# Side-chain swaps in a nanobody against LpqV

Target, the LpqV protein of Mycobacteriaceae: MTTAVGAPAESTEDDYFQACMAARTWMEQRGDDLRVQIEPYLAMVQSTQSAGPATFGAPWSELSAGQQSAVIVAVEAAADRMCG

Starting nanobody, numbered sequentially along the chain: DVQLVESGGGLVQPGGSLRLSCAYSGSLSGNYEIDWYRQAPGKERELVAGILSVRRTGADSTNYADSVKGRFTISRDSAKNTVYLQMNSLKPEDTAVYYCNAVLYRGFGAKNYWGQGTQVTVSS

Folding the sequences together gives this model.
């Protein structure tokens, strides 16, 4: 589900950082094992359609395929605490 | 370059408290975090607590390892360039060398700086 987008990742440097940190912060509030939080987090951001930093200021459905891929990459990096 | 100096470690009885300090020098601006890690003999270094500063929001965000939630509190006094770790209800399992780590986020990379560590020993 969460990694099914096949397009190359596309984002600005700051958008990537903000999406990654939003994910990491959310995951850290839920326990020490951040990798188990990837799928719940992606399901949440994809369903809520909010326009916050997690999805580059736009709802998930309004993102291009490249932007959707970049969000997924950022969330995977967040789980490794590698947002930089 | 950022230099970090930890202090406040020592010997304490179970149930006691200590406050660790991480004094930092150099310029901390932009997106950065200051974390406390610990390493007990024969174990891997583990994250204890962190405080993240994000330029875009201007707000700090804190996180804690599950093993210390409710007992440890991380805080920052930016006027003194110092981050604190208040450790309450200490247990023998908290015995370790505690390290301060600064991570400065710069584009597609991060720069890590480490202190020398301060020993905390929890024993009767």
């Amino acid at each position: 589900m969460t990694t099914a987008v096949g397009a190359p990742a596309e984002s600005t440097e700051d958008d990537y950082f903000q999406a990654c940190m939003a994910a990491r912060t959310w995951m850290e509030q839920r326990g020490d094992d951040l990798r188990v939080q990837i799928e719940p987090y992606l399901a949440m951001v994809q369903s809520t359609q909010s326009a916050g930093p997690a999805t580059f200021g736009a709802p998930w459905s309004e993102l291009s395929a490249g932007q959707q891929s970049a969000v997924i990459v950022a969330v995977e990096a967040a789980a490794d605490r590698m947002c930089g | 370059d950022v230099q970090l100096v930890e202090s406040g470690g020592g010997l304490v009885q179970p149930g006691g408290s200590l406050r660790l300090s991480c004094a930092y020098s150099g310029s901390l601006s932009g997106n950065y975090e200051i974390d406390w890690y610990r390493q007990a003999p024969g174990k891997e270094r583990e994250l204890v607590a962190g405080i993240l500063s994000v330029r875009r929001t201007g707000a700090d965000s804190t996180n804690y390892a599950d093993s210390v939630k409710g007992r440890f509190t991380i805080s920052r006094d930016s006027a003194k360039n110092t981050v604190y770790l208040q450790m309450n209800s200490l247990k023998p399992e908290d015995t370790a060398v505690y390290y301060c780590n600064a991570v400065l986020y710069r584009g597609f990379g991060a720069k890590n700086y480490w202190g020398q560590g301060t020993q905390v020993t929890v024993s009767s």

Nothing here was measured in a lab: every structure and outcome is a computed prediction.

## Round 1: N31Y+Y105L

The starting design is the parent sequence. Its N31 (CDR1) rests on target F17, and Y105 (CDR3) covers target F17, M21, C83 and G84. Is N31Y+Y105L predicted to bind more strongly?

Result: No, it appears to bind far more weakly, and the model cannot place it reliably. Leucine may be too small to replace the ring at 105, or tyrosine too bulky at 31.

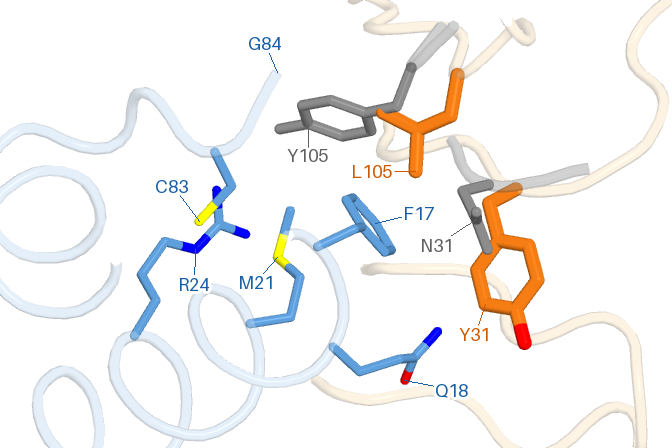
N31Y+Y105L overlaid on the parent's pose near target F17 and M21, with old side chains gray, new ones orange and target residues blue. Each close-up shows one of several predicted models, with close polar atoms joined by dashes; some don't hold up in repeat predictions, and the text doesn't count them.

## Round 2: L52K+R56Y+G109Y

In CDR2, L52 lies against target M21 and R56 against target Q18, while G109 in CDR3 grazes target G84. How would binding shift with L52K+R56Y+G109Y?

Result: It would likely weaken sharply, with no dependable binding position. A charged lysine is a poor partner for oily methionine, though either tyrosine could also be responsible.

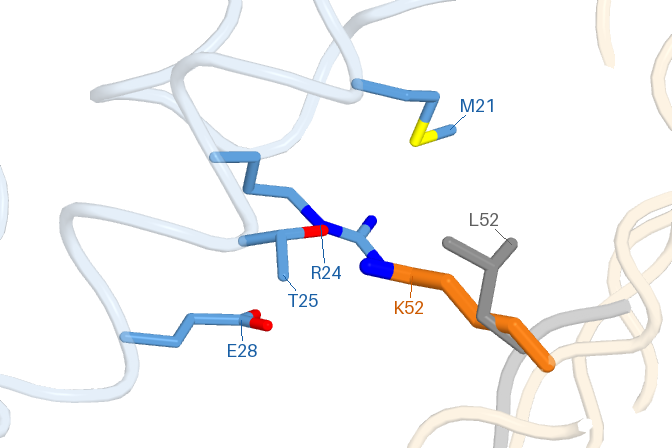
L52K overlaid on the parent's pose, with target M21, R24, T25 and E28.

## Round 3: E33R+R56S

Binder E33 forms salt bridges with target R24 and R81, and binder R56 leans on target Q18. Is E33R+R56S deleterious to binding?

Result: Yes, it is predicted to be strongly deleterious, and the complex becomes uncertain. Reversing the charge at 33 probably turns attraction to two arginines into repulsion, while serine at 56 has little reach.

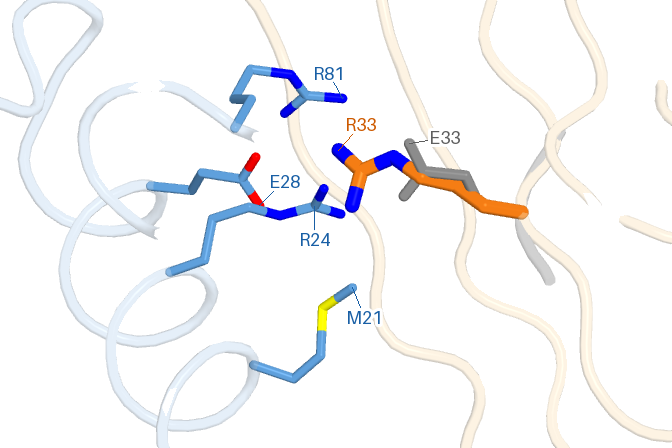
E33R overlaid on the parent's pose, near target R24 and R81.

## Round 4: V54R+G107S

V54 in CDR2 sits on target F17, and G107 in CDR3 just brushes target E13. Is V54R+G107S predicted to bind more strongly?

Result: No, it appears much weaker, and its placement is unresolved. Arginine brings length and charge to a nonpolar contact. Losing glycine may also restrict the turns CDR3 can make.

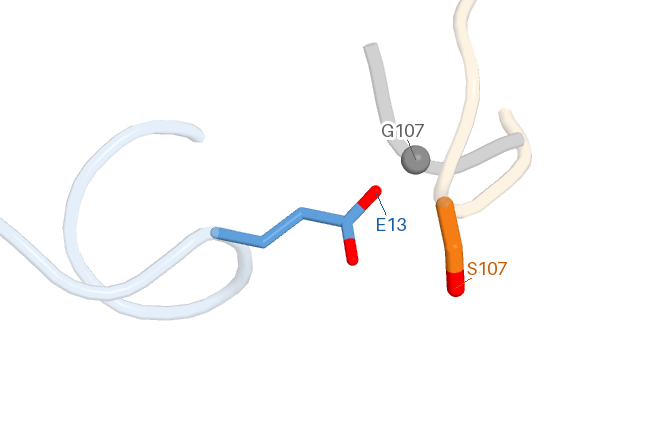
G107S overlaid on the parent's pose, beside target E13.

## Round 5: R56Y+A110L

Binder R56 touches target Q18, and the small A110 in CDR3 meets target G84. How would binding shift if the nanobody took on R56Y+A110L?

Result: It would likely fall steeply, and no trustworthy arrangement emerges. Leucine may not fit where alanine approaches the target's last residue, and tyrosine may be a poor substitute for a flexible arginine.

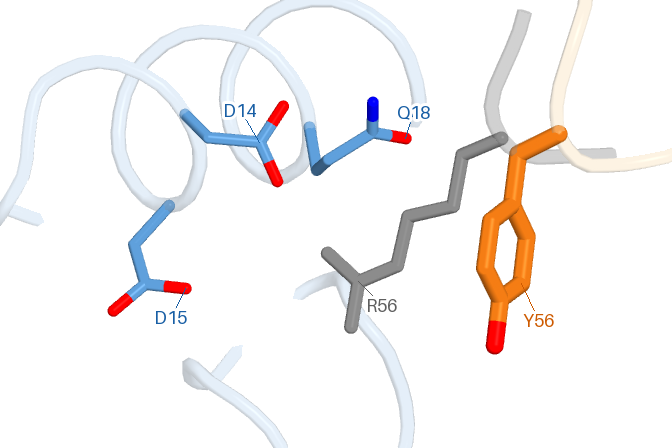
R56Y overlaid on the parent's pose, with target D14, D15 and Q18.

## Round 6: V54H+G107R

Binder V54 makes a nonpolar contact with target F17, and binder G107 lies at the fringe of target E13. Is V54H+G107R deleterious?

Result: Yes, the predicted harm is large, and the model settles on no clear complex. Arginine near a glutamate looks attractive on paper, but any benefit may be outweighed by a stiffer loop or a polar ring at 54.

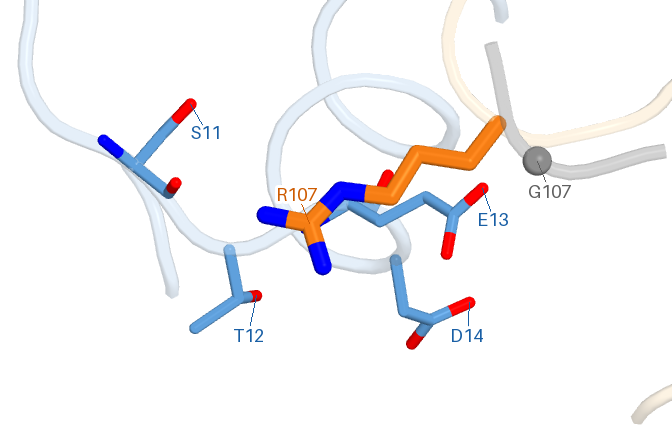
G107R overlaid on the parent's pose, with target S11, T12, E13 and D14.

## Round 7: N31I+Y105D

Binder N31 and Y105 share target F17, and Y105 also reaches target M21, C83 and G84. Is N31I+Y105D predicted to bind more strongly?

Result: No, it appears far weaker, with its docking in doubt. Aspartate puts a short, charged group where a broad ring covered nonpolar surface, a likely cost whatever isoleucine contributes.

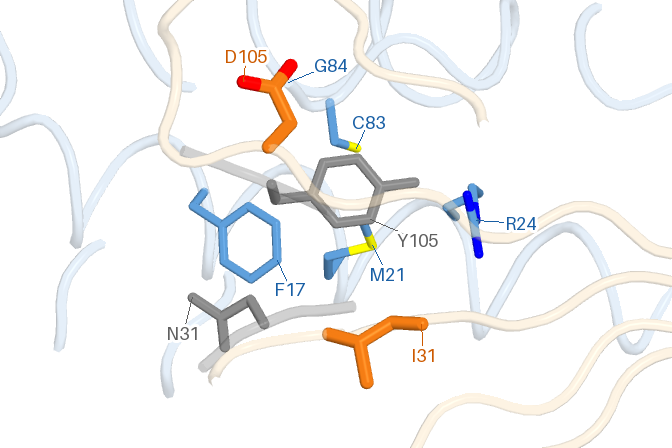
N31I+Y105D overlaid on the parent's pose, near target F17, M21, C83 and G84.

## Round 8: E33Y+Y105H+R106Q

Binder E33 pairs with target R24 and R81, Y105 lies across the patch around target F17, and R106 has no lasting target contact. How would binding shift with E33Y+Y105H+R106Q?

Result: It would likely weaken greatly, leaving no credible binding mode. Tyrosine cannot form salt bridges and histidine offers a smaller, more polar ring, so two parts of the interface may suffer together.

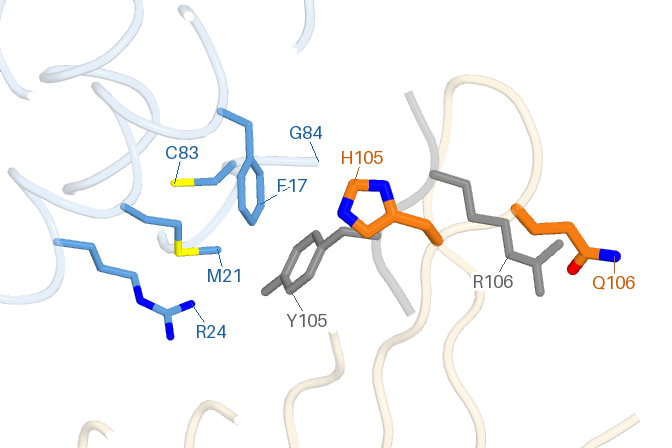
Y105H+R106Q overlaid on the parent's pose, near target F17, M21 and C83.

## Round 9: Y105F+F108L

In CDR3, Y105 contacts target F17, M21, C83 and G84, and F108 rests against target E13. Is Y105F+F108L deleterious?

Result: Yes, it is predicted to be severely deleterious, and the nanobody's position is uncertain. Both swaps are conservative, and the contacts do not explain so large a loss. The hydroxyl at 105 or the ring at 108 may matter.

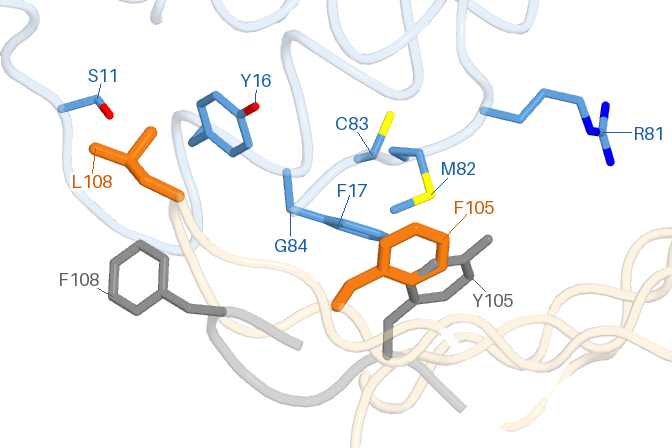
Y105F+F108L with target Y16, F17, C83 and G84.

## Round 10: E33S+V54T+R106E

Binder E33 bridges target R24 and R81, V54 touches target F17, and R106 holds no steady contact. Is E33S+V54T+R106E predicted to bind more strongly?

Result: No, it appears much weaker and cannot be docked with confidence. Serine removes the charge facing the arginines, and an acid at 106 evidently does not rescue the variant. Threonine keeps valine's shape, but its hydroxyl may suit F17 less well.

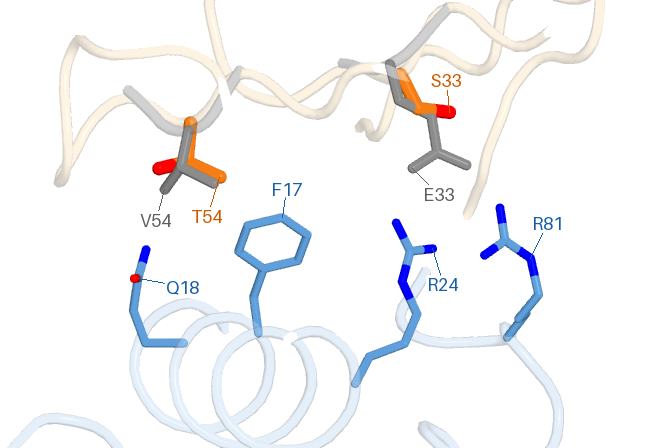
E33S+V54T overlaid on the parent's pose, with target F17, Q18, R24 and R81.

## Round 11: L52P+Y105F+A110L

Binder L52 and Y105 both touch target M21, Y105 extends to target F17, C83 and G84, and A110 also meets G84. How would binding shift with L52P+Y105F+A110L?

Result: It would likely drop sharply, with no reliable complex. Proline may distort CDR2. Y105F and A110L have each appeared in another much weaker variant, but neither has been tested alone.

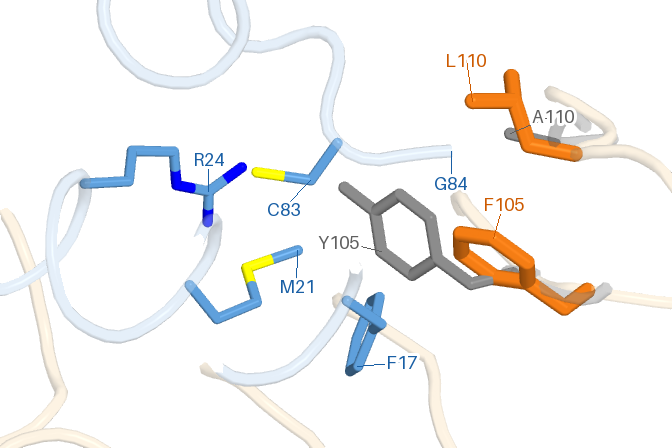
Y105F+A110L overlaid on the parent's pose, near target F17, M21, C83 and G84.

## Round 12: N31V+V54N+R56K

Binder N31 and V54 both lie on target F17, and binder R56 lies on target Q18. Is N31V+V54N+R56K deleterious?

Result: Yes, heavily so in the prediction, which gives no firm placement. Trading the polar and nonpolar residues around F17 may spoil their fit, and lysine keeps arginine's charge without its flat, hydrogen-bonding tip.

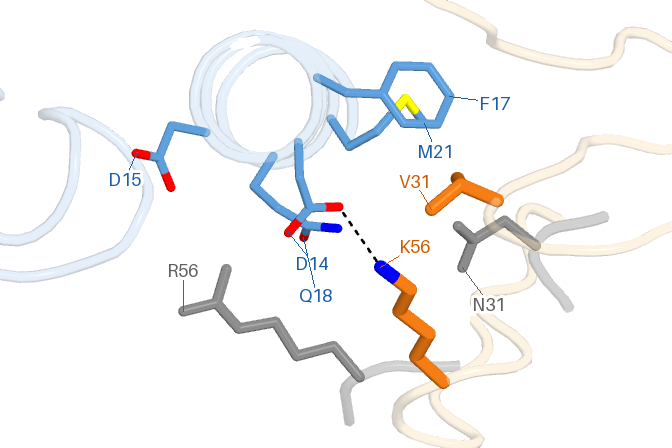
N31V+R56K with target D14, D15, F17, Q18 and M21.

## Round 13: V54L+G109K

Binder V54 contacts target F17, and binder G109 only skims target G84. Is V54L+G109K predicted to bind more strongly?

Result: Yes, it appears to bind far more strongly, and it becomes the parent sequence. L54 reaches both target F17 and M21, K109 still only skims G84, and binder Y105 loses its contact with target C83.

Leucine probably fills the nonpolar patch better than the shorter valine, which fits the poor showing of variants with polar or charged residues here. A contribution from K109 cannot be excluded.

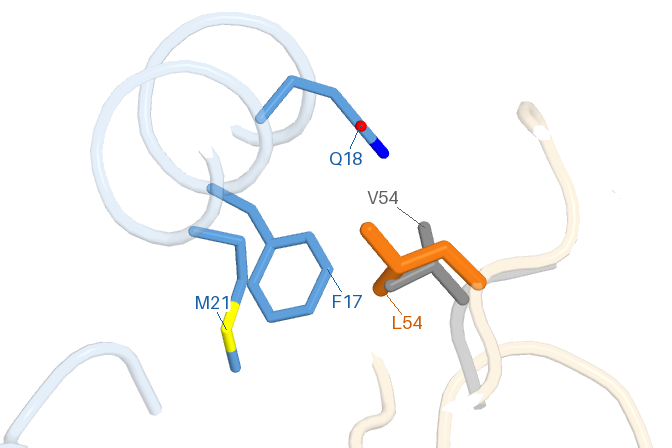
V54L with target F17, Q18 and M21.

## Round 14: N31F+Y105L

In the new parent sequence, N31 touches target F17, and Y105 touches target F17, M21 and G84. How would binding shift with N31F+Y105L?

Result: It would likely weaken drastically, and the modelled complex loses definition. This echoes round 1: a new ring at 31 does not seem to make up for one removed at 105, even with L54 present.

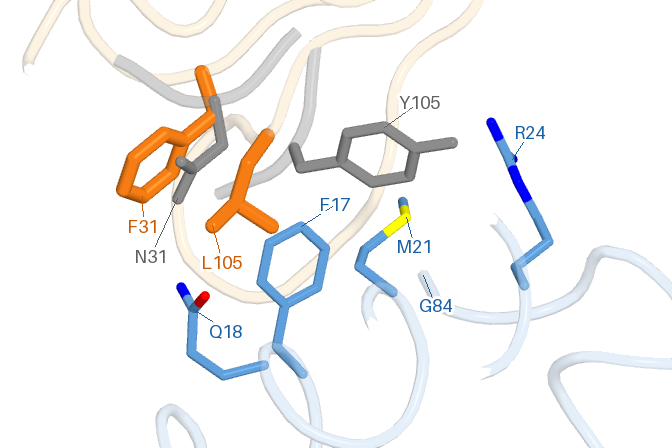
N31F+Y105L overlaid on the parent's pose, near target F17, M21 and G84.

## Round 15: L54D+G107K+A110G

Binder L54 spans target F17 and M21, G107 glances off target E13, and A110 sits against target G84. Is L54D+G107K+A110G deleterious?

Result: Yes, it is predicted to be highly deleterious, with no convincing fit. Burying aspartate against phenylalanine and methionine is probably costly, and moving a glycine from 107 to 110 may also reshape CDR3.

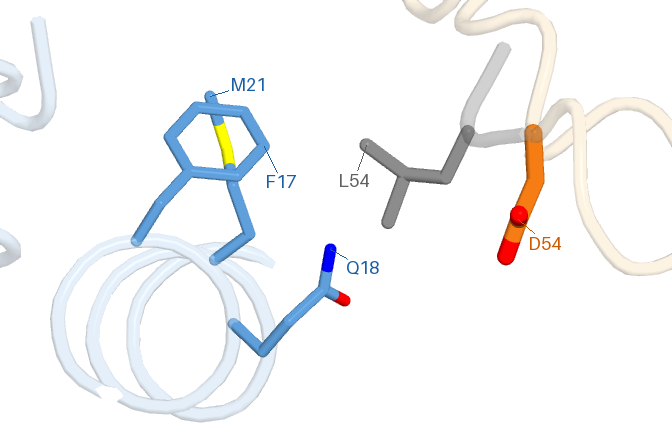
L54D overlaid on the parent's pose, with target F17, Q18 and M21.

## Round 16: E33D+R106S+A110S

Binder E33 makes salt bridges to target R24 and R81, R106 has no persistent partner, and A110 touches target G84. Is E33D+R106S+A110S predicted to bind more strongly?

Result: Yes, it appears to bind more strongly, and all three swaps join the parent sequence. D33 keeps the bridge to R24 but not to R81, which binder D35 still engages. S106 has no steady contact, and S110 stays against G84.

Keeping an acid at 33 and a small side chain at 110 probably preserves the fit. These contacts do not explain the gain itself, and no single swap can take the credit.

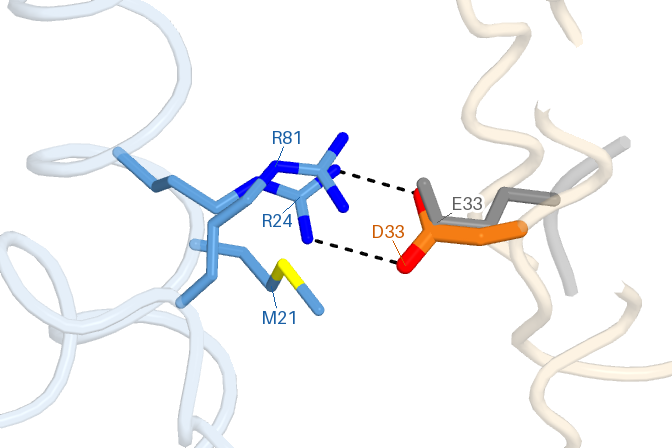
E33D with target M21, R24 and R81.

## Round 17: D35E+Y105Q+F108V

Binder D35 pairs with target R81. In this parent sequence, Y105 touches target F17, M21, G84 and once again C83, and F108 touches target E13 and Y16. How would binding shift with D35E+Y105Q+F108V?

Result: It would likely weaken substantially, and the model is unsure where the nanobody sits. Removing both CDR3 rings probably strips away much of the packing, and the longer acid may misalign the salt bridge.

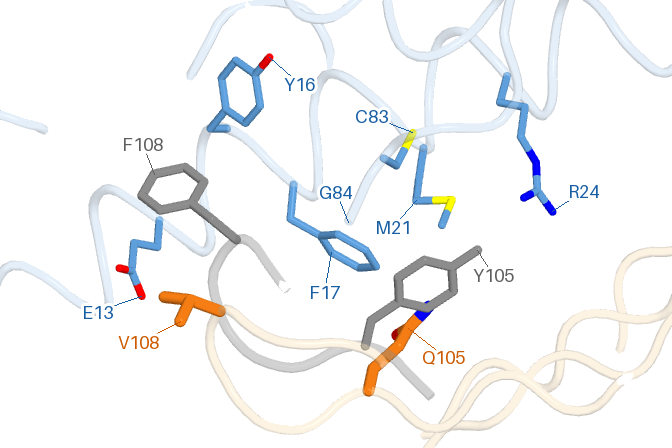
Y105Q+F108V overlaid on the parent's pose, near target E13, Y16, F17 and M21.

## Round 18: N31M+D33W+D35L

Binder N31 rests on target F17, while binder D33 and D35 pair with target R24 and R81 respectively. Is N31M+D33W+D35L deleterious?

Result: Yes, the predicted loss is large, and no well-defined complex remains. Replacing both acids with hydrophobic residues probably deprives the two arginines of their charge partners.

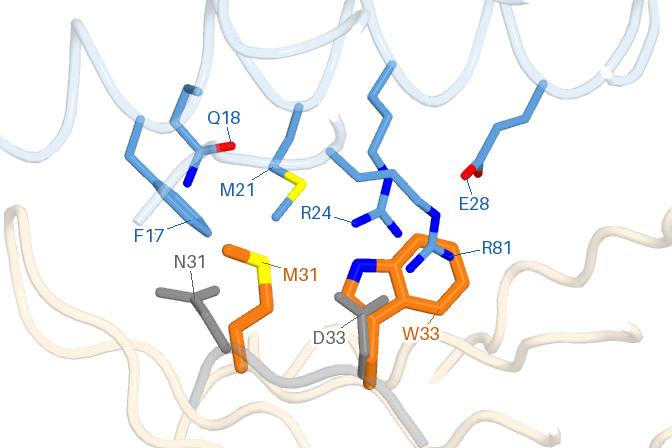
N31M+D33W overlaid on the parent's pose, near target F17, R24 and R81.

## The resulting nanobody

The best design comes from round 16 and carries E33D+V54L+R106S+G109K+A110S. It is predicted to bind far more strongly than the start, although its modelled interface is only moderately confident.

Final sequence: DVQLVESGGGLVQPGGSLRLSCAYSGSLSGNYDIDWYRQAPGKERELVAGILSLRRTGADSTNYADSVKGRFTISRDSAKNTVYLQMNSLKPEDTAVYYCNAVLYSGFKSKNYWGQGTQVTVSS

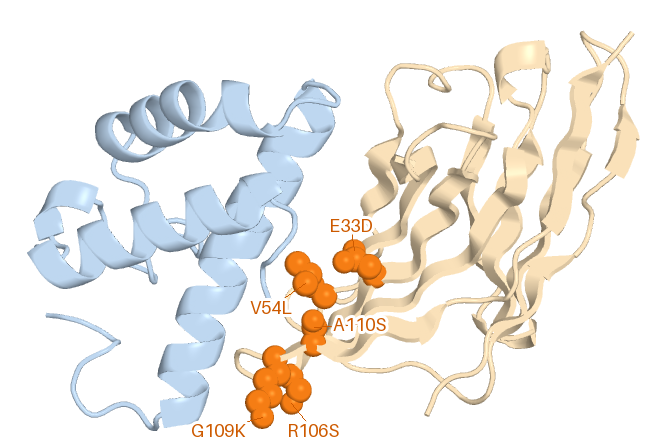
The whole final complex, with the target pale blue, the binder pale orange and side chains that differ from the start as orange spheres.

## What does LpqV want from a binder?

The predictions favor nonpolar cover for the helical patch at target F17 and M21, supplied by binder L52, L54 and Y105, with N31 alongside. Leucine is the favored choice at 54, and every variant that replaces Y105 or N31 fares far worse.

They also favor acids facing the target's arginines: binder D33 for R24 and D35 for R81, with framework L47 also against R81. At the edges, binder F108 lies on target E13 and Y16, and a small alanine or serine at 110 suits target G84. Binder R56 hydrogen-bonds to target Q18 and touches target P53. Framework T62, N63 and D66 add hydrogen bonds to target Q29, E28 and D32 respectively, though the last pair brings like charges close and none of these positions was varied.

The predictions argue against polar or charged residues at 54, losing the acids at 33 and 35, removing the CDR3 rings, adding bulk at 110, and replacing L52, R56 or G107. Every round combines swaps, so these preferences are inferred from patterns across variants.